Antibody Fv replacements against an HxlR family regulator

The target is an HxlR family transcriptional regulator from Eubacteriales, possibly a single domain of the full protein. The site is mostly helical, with some strand and loop residues.

Target sequence: MKELICLSINDGHCPVAAAFKLLEGKWKLPILWILTVNGGILRYQDLKRCIIGITNMMLTSSLKELERDGLVSRYQYNEMPPRVEYSLSEDGKKLFSIFDEIAKWGVELKRSKFNHDPKPEF

Starting Fv: VH: EVQLVQSGAEVKKPGSSVKVSCKASGGTFRDYSISWVRQAPGQGLEWMGVIEPSPPYRNYAQKFQGRVTITADESTSTAYMELSSLRSEDTAVYYCARRDFDDGPESQVEYWGQGTLVTVSS VL: NFMLTQPHSVSESPGKTVTISCTRSSGNIGYVGVQWYQQRPGSAPTTVIYDDSKRPSGVPDRFSGSIDSSSNSASLTISGLKTEDEADYYCQSYDPSIDQVVFGGGTKLTVL

Predicted starting complex, target first:
């Protein structure tokens, strides 16, 4: 008789579900990805320009959530004029290899989905 | 210095439309959003919608969808709110509010116009 | 789609401390910034707290904001009350899932 492994998504004991909760939402993965591919540090307006369709409120709330969850750090340099940067935290940087695999899978998935057209080239 | 100056009070008949202006001075127009908020006599604040100039974005409160139009003219740093099919319950003071989204020390502080009384009566 | 609930009124004596609560009905209040606005009679609102606990320049440090995740609420605390603090106070938050701004119902502060 095979024993079933049963998990509750909502009780916090499933590590995959816990990780997905940290990444939930429309904008967190795009923000983390854009930070990753642009050297890990960007200013607010650079993030906004790089993420098509994001608004100021969506970006601000998503950054606050990412900072609270320890994936993004906000640093203010005491310069004239003041400069603020958002960066991947040490925990956020650990996502790089995961994002690399997701990107590879996404490229393969995009190729498969757009190349499955039944019209063969002759 | 940030200043928001709104157009003057208006008296309107039911079924008509009103267009309120809000001229913003100070700061960089592309770096902020302008929201519209109304307050009926003796009541609380009610959000109506927002405009972002760059890239262009508009969103409206669900209650006002289909009756409100928010526009902006970057050359004059002026936002407009037009409310159509006016009813007596639309009698309120209409405020514009500006929030900057940049790296400045006052980023995300909201600044309010003086308000525009719109009275809807027969 | 959430509500922000504030007490309708609070009162306290000059020199004392008052706390105005703002409770979010669903979702985590701590994940989105909470703003607080002061509105004196006959005047436009002004910002006294933004992003949970930050003060704009010119706002006295006797105004402070905080978040309590266990009660899913924000609080505005005013110490050393002055008669000029008598006003209506509104909390405001944001629902990113539907891109909607939400205001609390407001709290009338009376300084007796």
């Amino acid at each position: 008789m095979k024993e079933l492994i049963c998990l509750s998504i909502n009780d916090g004991h499933c590590p995959v579900a816990a990780a997905f909760k940290l990444l939930e939402g429309k904008w967190k993965l795009p923000i983390l990805w854009i930070l990753t591919v642009n050297g890990g540090i960007l200013r607010y307006q650079d993030l906004k320009r790089c993420i098509i369709g994001i608004t100021n409120m969506m970006l601000t709330s998503s950054l606050k959530e990412l900072e609270r969850d320890g994936l993004v750090s906000r640093y203010q340099y005491n310069e004239m004029p003041p400069r603020v940067e958002y960066s991947l935290s040490e925990d956020g940087k650990k996502l790089f290899s995961i994002f690399d695999e997701i990107a590879k899978w996404g490229v393969e998935l995009k190729r498969s989905k757009f190349n499955h057209d039944p019209k063969p080239e002759f | 210095e940030v200043q928001l100056v709104q157009s003057g009070a208006e008296v309107k008949k039911p079924g008509s439309s009103v267009k309120v202006s809000c001229k913003a001075s100070g700061g960089t127009f592309r770096d902020y959003s302008i929201s519209w908020v109304r307050q009926a006599p003796g009541q609380g604040l009610e959000w109506m919608g927002v405009i972002e100039p760059s890239p262009p974005y508009r969103n409206y409160a669900q209650k006002f969808q289909g009756r409100v139009t928010i526009t902006a003219d970057e050359s004059t740093s002026t936002a407009y709110m037009e409310l159509s099919s006016l009813r007596s319950e639309d009698t309120a003071v209409y405020y514009c509010a500006r929030r900057d989204f940049d790296d400045g020390p006052e980023s995300q502080v909201e600044y309010w116009g003086q308000g525009t009384l719109v009275t809807v009566s027969s | 789609n959430f509500m922000l609930t504030q007490p309708h009124s609070v009162s306290e004596s000059p020199g004392k401390t008052v706390t105005i609560s703002c409770t979010r009905s669903s979702g985590n209040i701590g994940y989105v910034g909470v703003q607080w606005y002061q509105q004196r009679p006959g005047s436009a609102p002004t910002t006294v707290i933004y992003d949970d606990s930050k003060r704009p320049s010119g706002v006295p440090d006797r105004f402070s904001g905080s978040i309590d995740s266990s009660s899913n609420s924000a609080s505005l605390t005013i110490s050393g009350l002055k008669t000029e603090d008598e006003a209506d106070y509104y909390c405001q938050s944001y629902d990113p899932s539907i891109d909607q701004v939400v205001f609390g119902g407001g709290t009338k502060l009376t300084v007796l």

Heavy and light chain residues carry the prefixes H: and L:, and target residues have none. Numbering runs sequentially along each chain and follows no antibody scheme. The site's helices supply Y44, Q45, K48, N56, M57, M58, T60, S61, K64, E65, R68 and D69. Strands add R74, Q76, R83 and V84, and loops add R43, I54, T55 and P82. All structures and scored outcomes here are computed, and none has been confirmed by experiment. Each step modifies the working design, the best so far, and is compared with it.

Step 1 is L:Y94→L in CDR-L3, where the tyrosine rests against M57 and S61. The result is a large predicted loss. The complex can no longer be modelled reliably, so there are no new contacts to read. Leucine may be too small to stand in for the ring.

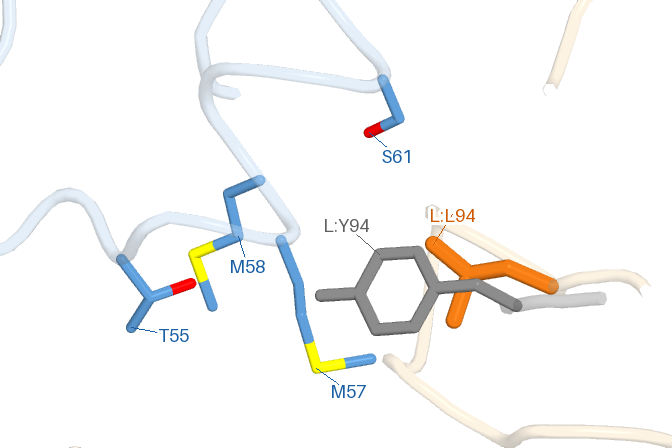
L:Y94→L is shown with the old side chain in gray, the new one in orange, and target residues T55, M57, M58 and S61 in blue. In every panel, a dashed line is a polar contact in that particular model; the description keeps to bonds found in a majority of the models.

Step 2 makes H:S33→D in CDR-H1, at a serine that only grazes N56. This is expected to help, and the variant becomes the working design. The aspartate hydrogen-bonds to N56, and H:D103 gains a bond to the V84 backbone. A carboxylate probably reaches the asparagine more easily than the short hydroxyl does.

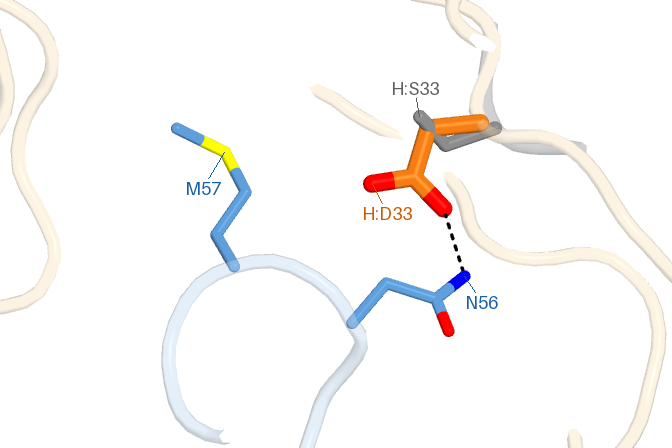
H:S33→D is shown beside target N56 and M57.

Step 3 tries L:Y94→F, removing the hydroxyl from the ring that lies on M57 and S61. The variant is inferior by the score. Phenylalanine contacts M57 and M58, L:P96 takes over from L:D99 against M58, and H:D103 loses its R83 contact and V84 bond. The shift away from S61 or the changes in CDR-H3 could account for the cost.

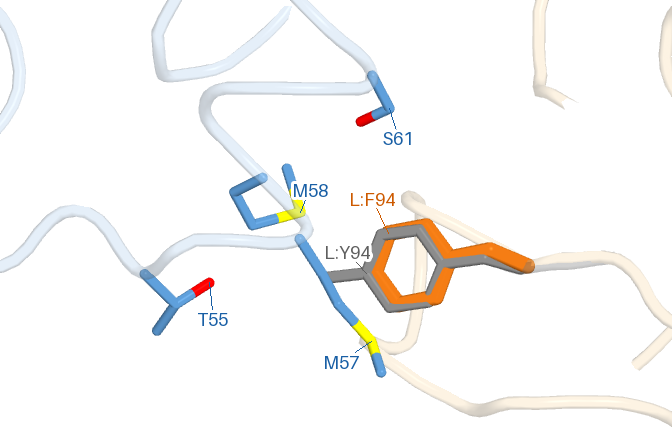
L:Y94→F appears with target T55, M57, M58 and S61.

Step 4 combines H:D33→S with L:D99→N and L:V101→Q in CDR-L3. The old residues respectively bond to N56, lie against M58 and brush M57. This variant is expected to be a weaker binder. L:N99 keeps M58 and adds a hydrogen bond to T55, while L:Q101 stays peripheral. Serine gives up the N56 bond, a likely cause in light of step 2.

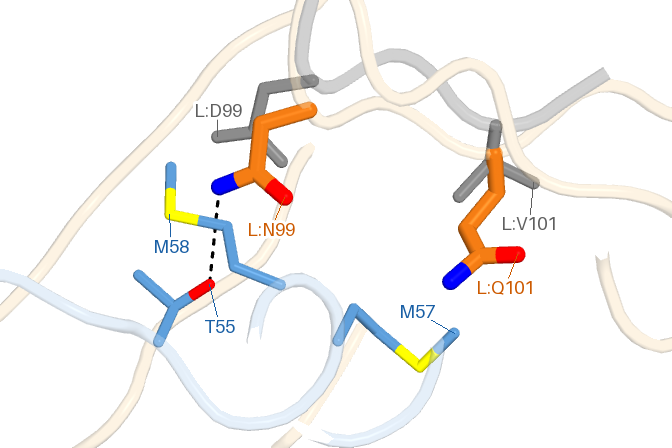
L:D99→N and L:V101→Q are drawn with target T55, M57 and M58.

Step 5 joins H:D33→T to L:Y31→G and L:V32→Y in CDR-L1. H:D33 bonds to N56, L:Y31 covers E65 and D69 and bonds to the latter, and L:V32 skims S61 and K64. The set is predicted to diminish binding. Threonine keeps the N56 bond, and L:Y32 contacts S61 and bonds to E65. Glycine makes only faint contact, however, and R68 loses its bond to the L:G30 backbone and its salt bridge to L:D52. The new tyrosine apparently cannot make up for these losses.

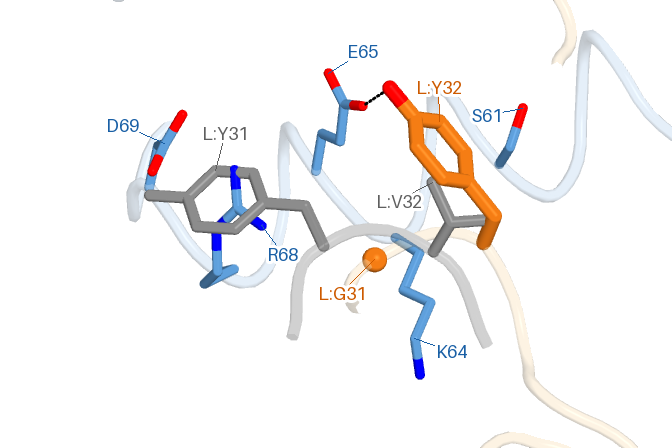
L:Y31→G and L:V32→Y are shown with target S61, K64, E65, R68 and D69.

Step 6 is H:G104→T in CDR-H3, where glycine hardly reaches P82. The replacement is expected to hurt. Threonine only brushes R74 and P82, but its neighbors shift: H:P105 meets Q76, H:Q108 meets T60, and H:D103 trades its R83 contact and V84 bond for a bond to the Y44 backbone. A branched residue may reshape the loop unfavorably in this background.

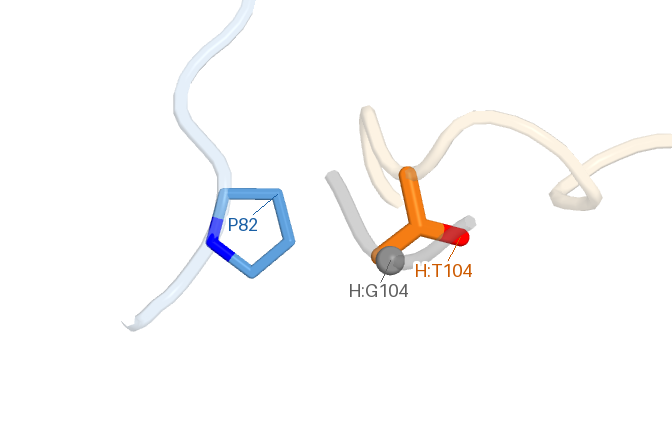
H:G104→T appears next to target P82.

Step 7 makes H:D103→T. The aspartate forms a salt bridge with R43, lies against R83 and V84, and bonds to the V84 backbone. The variant is expected to be a much weaker binder. Threonine merely grazes P82, and the bonds from H:D33 to N56 and from the H:F101 backbone to Q45 disappear. Although H:D102 picks up R43, it seems unable to replace a carboxylate anchored at H:103.

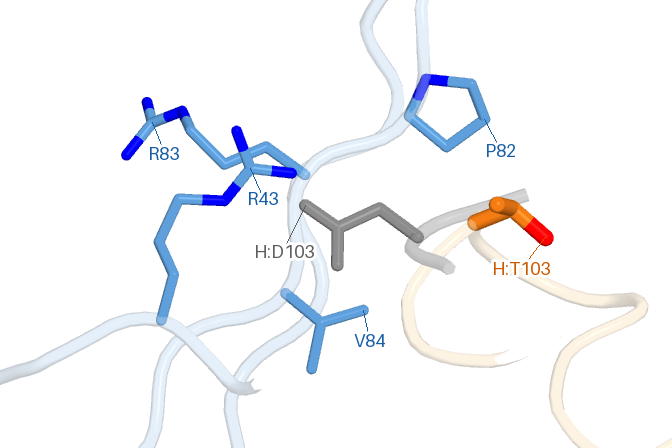
H:D103→T is drawn among target R43, P82, R83 and V84.

Step 8 pairs H:D31→N, at a CDR-H1 residue just touching Q45, with L:Y94→F, at the ring on M57 and S61. The score is essentially unchanged, and the working design stays. H:N31 takes over the N56 bond from H:D33, while phenylalanine spans M57, M58 and S61. Comparison with step 3 suggests that the asparagine offsets the phenylalanine's cost.

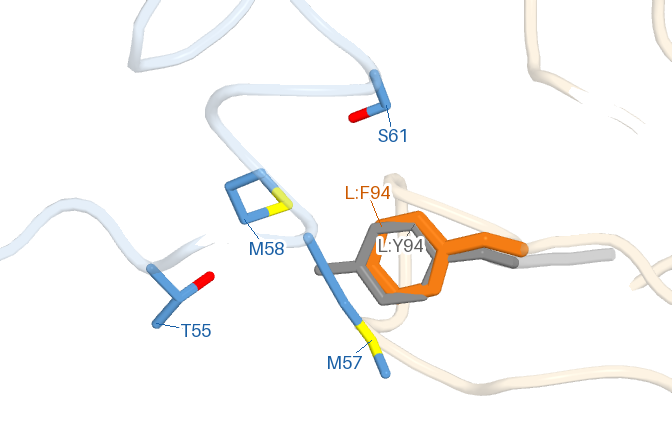
L:Y94→F is shown against target T55, M57, M58 and S61.

Step 9 tries H:R99→Q in CDR-H3, where arginine lightly touches M57 and T60. It gives a predicted loss. Glutamine makes no lasting contact, and H:D103 leaves R83 and V84 while settling against R43. The arginine may support the loop's shape more than it grips the target.

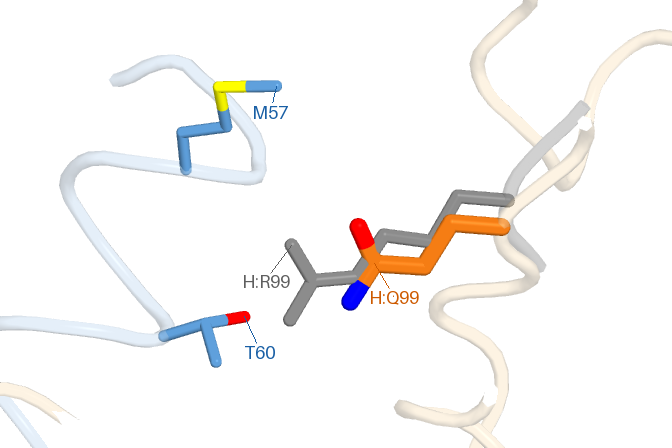
H:R99→Q appears with target M57 and T60.

Step 10 changes that arginine through H:R99→I and adds H:Q108→T, at a glutamine skimming T60. By the score, the pair is inferior. Isoleucine has no steady partner, threonine remains marginal, and both the H:F101 bond to Q45 and the H:D103 contact with R83 are lost. This again fits a supporting role for arginine, though the two replacements are not separated.

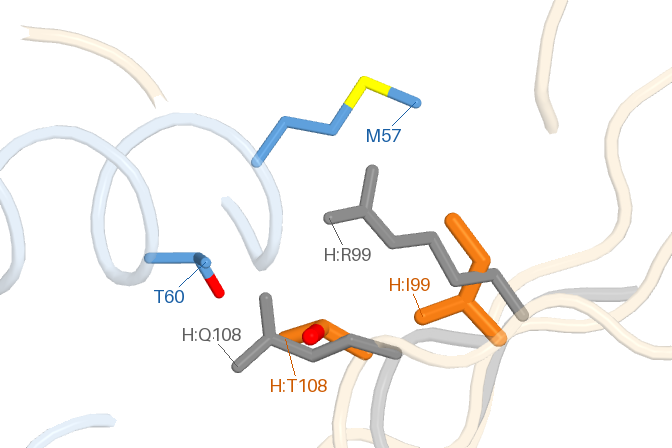
H:R99→I and H:Q108→T are drawn near target M57 and T60.

Step 11 combines H:D33→S, H:D103→G and L:V101→E. H:D33 bonds to N56, H:D103 engages R43, R83 and V84, and L:V101 brushes M57. Together the replacements are expected to hurt. Serine and glutamate find no stable contact, and glycine only skims Y44, V84 and Y86. Removing both aspartates probably outweighs a new salt bridge between H:D31 and K48.

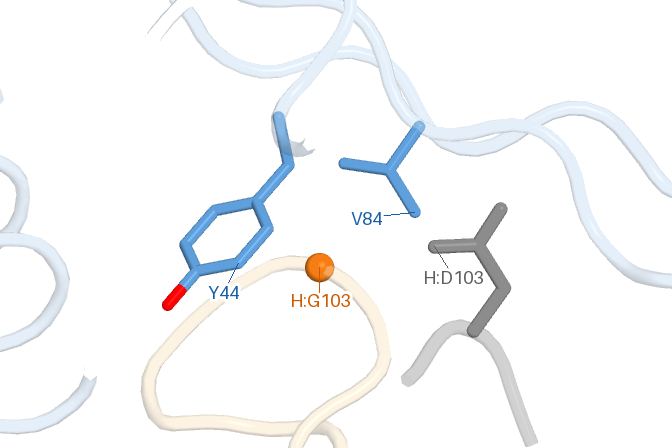
H:D103→G is shown with target Y44 and V84, with the old binder overlaid on the new pose.

Step 12 brings together L:G33→I in CDR-L1, L:K54→N in CDR-L2 and L:Y94→F. The glycine scarcely meets K64, the lysine sits near the likewise positive R74, and the tyrosine lies on M57 and S61. The combination is predicted to boost binding, and all three enter the working design. Isoleucine presses against K64, asparagine makes no steady contact, and phenylalanine covers M57, M58 and S61, with L:P96 also on M58. H:D103 shifts from R83 and V84 toward R43. Since phenylalanine alone was unfavorable, packing along the hydrocarbon stem of K64, relief of charge repulsion, or both may explain the gain.

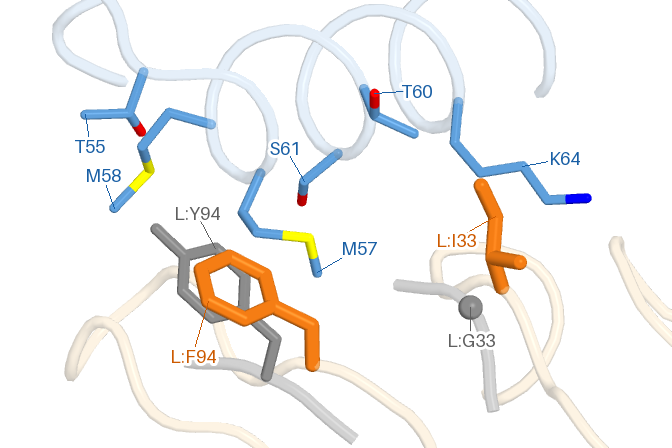
L:Y94→F and L:G33→I appear with target T55, M57, M58, T60, S61 and K64.

Step 13 makes H:R99→N and H:F101→D. The arginine grazes M57, while the phenylalanine nests among Y44, N56 and M57 and bonds to Q45 through its backbone. A large predicted loss follows, with no dependable placement of the Fv on the target. Putting a charge into a largely nonpolar niche is a plausible cause, though losing the arginine may contribute.

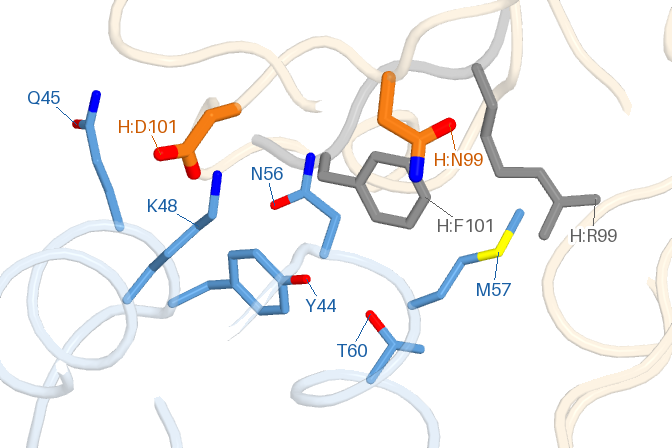
H:F101→D and H:R99→N are drawn with target Y44, Q45, K48, N56, M57 and T60.

Step 14 is L:D99→Y, at an aspartate now only just in reach of M58. The variant is expected to be a weaker binder. Tyrosine hydrogen-bonds to T55 and lies against M57 and M58, so the contacts do not explain the outcome.

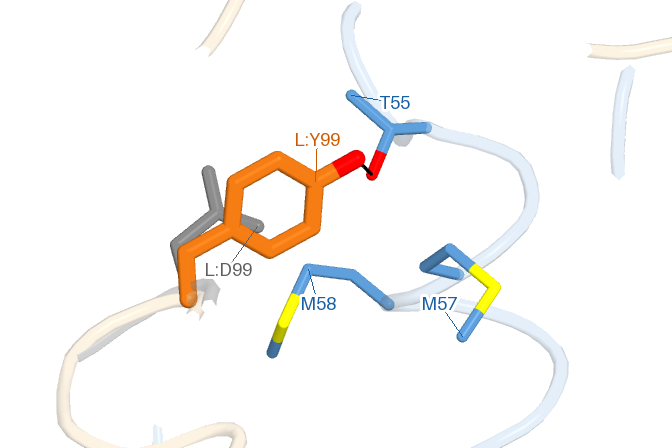
L:D99→Y is shown beside target T55, M57 and M58.

Step 15 tries L:D52→S in CDR-L2, where aspartate forms a salt bridge with K64. This is predicted to diminish binding. Serine holds no steady contact, presumably because it lacks the charge and reach to pair with the lysine.

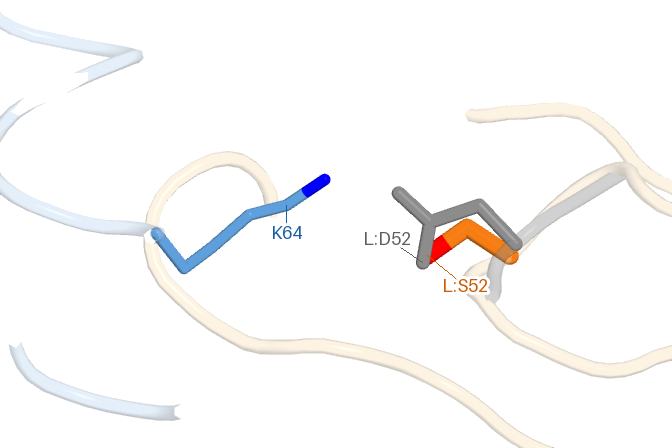
L:D52→S appears with target K64.

Step 16 combines H:P55→N and H:Y57→N in CDR-H2 with L:F94→T. The proline brushes K48, the tyrosine rests on T55, and the phenylalanine covers M57, M58 and S61. The result is far inferior by the score. Both asparagines keep the old partners, but threonine retains only M57, which H:F101 no longer packs against. Reduced aromatic cover over the methionines likely outweighs new light chain contacts with T60, S61 and K64, though no replacement is isolated.

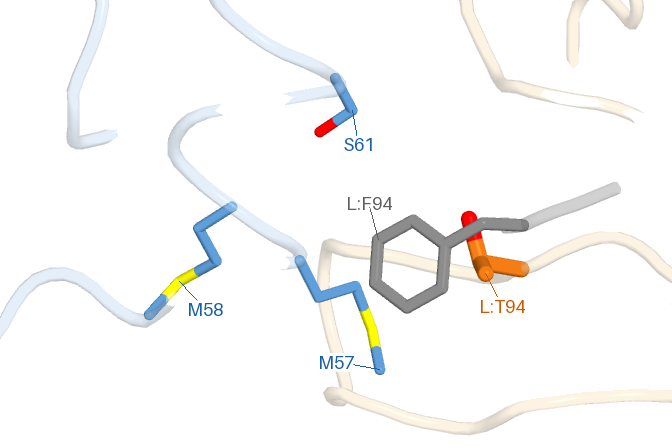
L:F94→T is drawn with target M57, M58 and S61.

Step 17 pairs H:D31→N with H:G104→T, where neither old residue now has a steady target contact. The variant is expected to be a stronger binder and becomes the working design. H:N31 joins H:D33 in bonding to N56, and threonine grazes P82 and V84. H:D103 loses its R43 salt bridge but gains bonds to the Q45 backbone and, through its own backbone, to that of V84. Threonine alone was unfavorable in step 6, so its effect may depend on H:N31 or on the altered light chain.

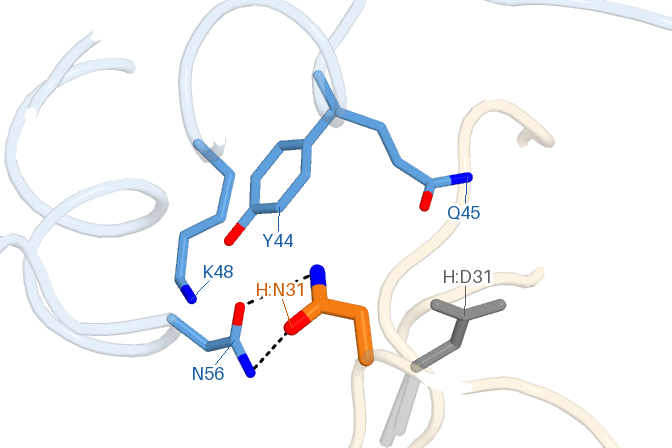
H:D31→N is shown with target Y44, Q45, K48 and N56.

The best design overall comes from step 17 and is far superior to the start by the score, with a confidently predicted interface. It carries H:D31→N, H:S33→D, H:G104→T, L:G33→I, L:K54→N and L:Y94→F.

Final Fv: VH: EVQLVQSGAEVKKPGSSVKVSCKASGGTFRNYDISWVRQAPGQGLEWMGVIEPSPPYRNYAQKFQGRVTITADESTSTAYMELSSLRSEDTAVYYCARRDFDDTPESQVEYWGQGTLVTVSS VL: NFMLTQPHSVSESPGKTVTISCTRSSGNIGYVIVQWYQQRPGSAPTTVIYDDSNRPSGVPDRFSGSIDSSSNSASLTISGLKTEDEADYYCQSFDPSIDQVVFGGGTKLTVL

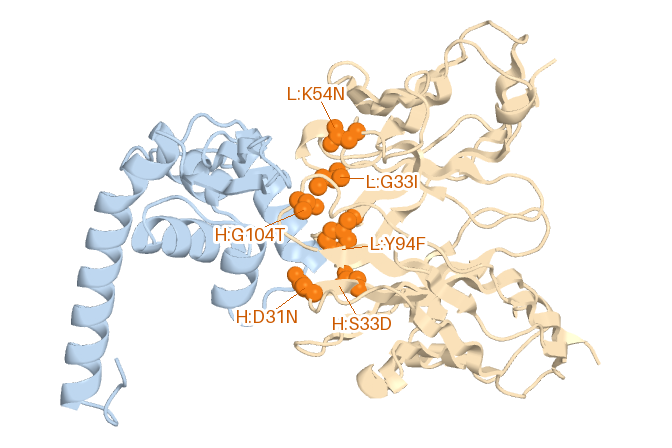
The whole final complex shows the target in pale blue and the binder in pale orange, with side chains that differ from the start as orange spheres.

The predictions favor an aromatic core for this target, with H:F101 among Y44, N56 and M57 and a ring at L:94 over M57 and S61. Around it they favor short polar side chains at H:31 and H:33 that can bond to N56, aspartate at H:103 within reach of the target backbone, and aspartate at L:52 opposite K64. A hydrophobic residue at L:33 and a neutral one at L:54 are favored as a set with L:F94. The interface also retains H:E52 against K48, H:Y57 on T55, and L:Y31 across E65, R68 and D69, though none is tested alone. The predictions argue against replacing the core rings with smaller or charged residues, removing the aspartates at H:33, H:103 or L:52, or exchanging H:R99 merely because it makes little contact. Extra contacts, as with tyrosine at L:99, do not by themselves bring a predicted gain.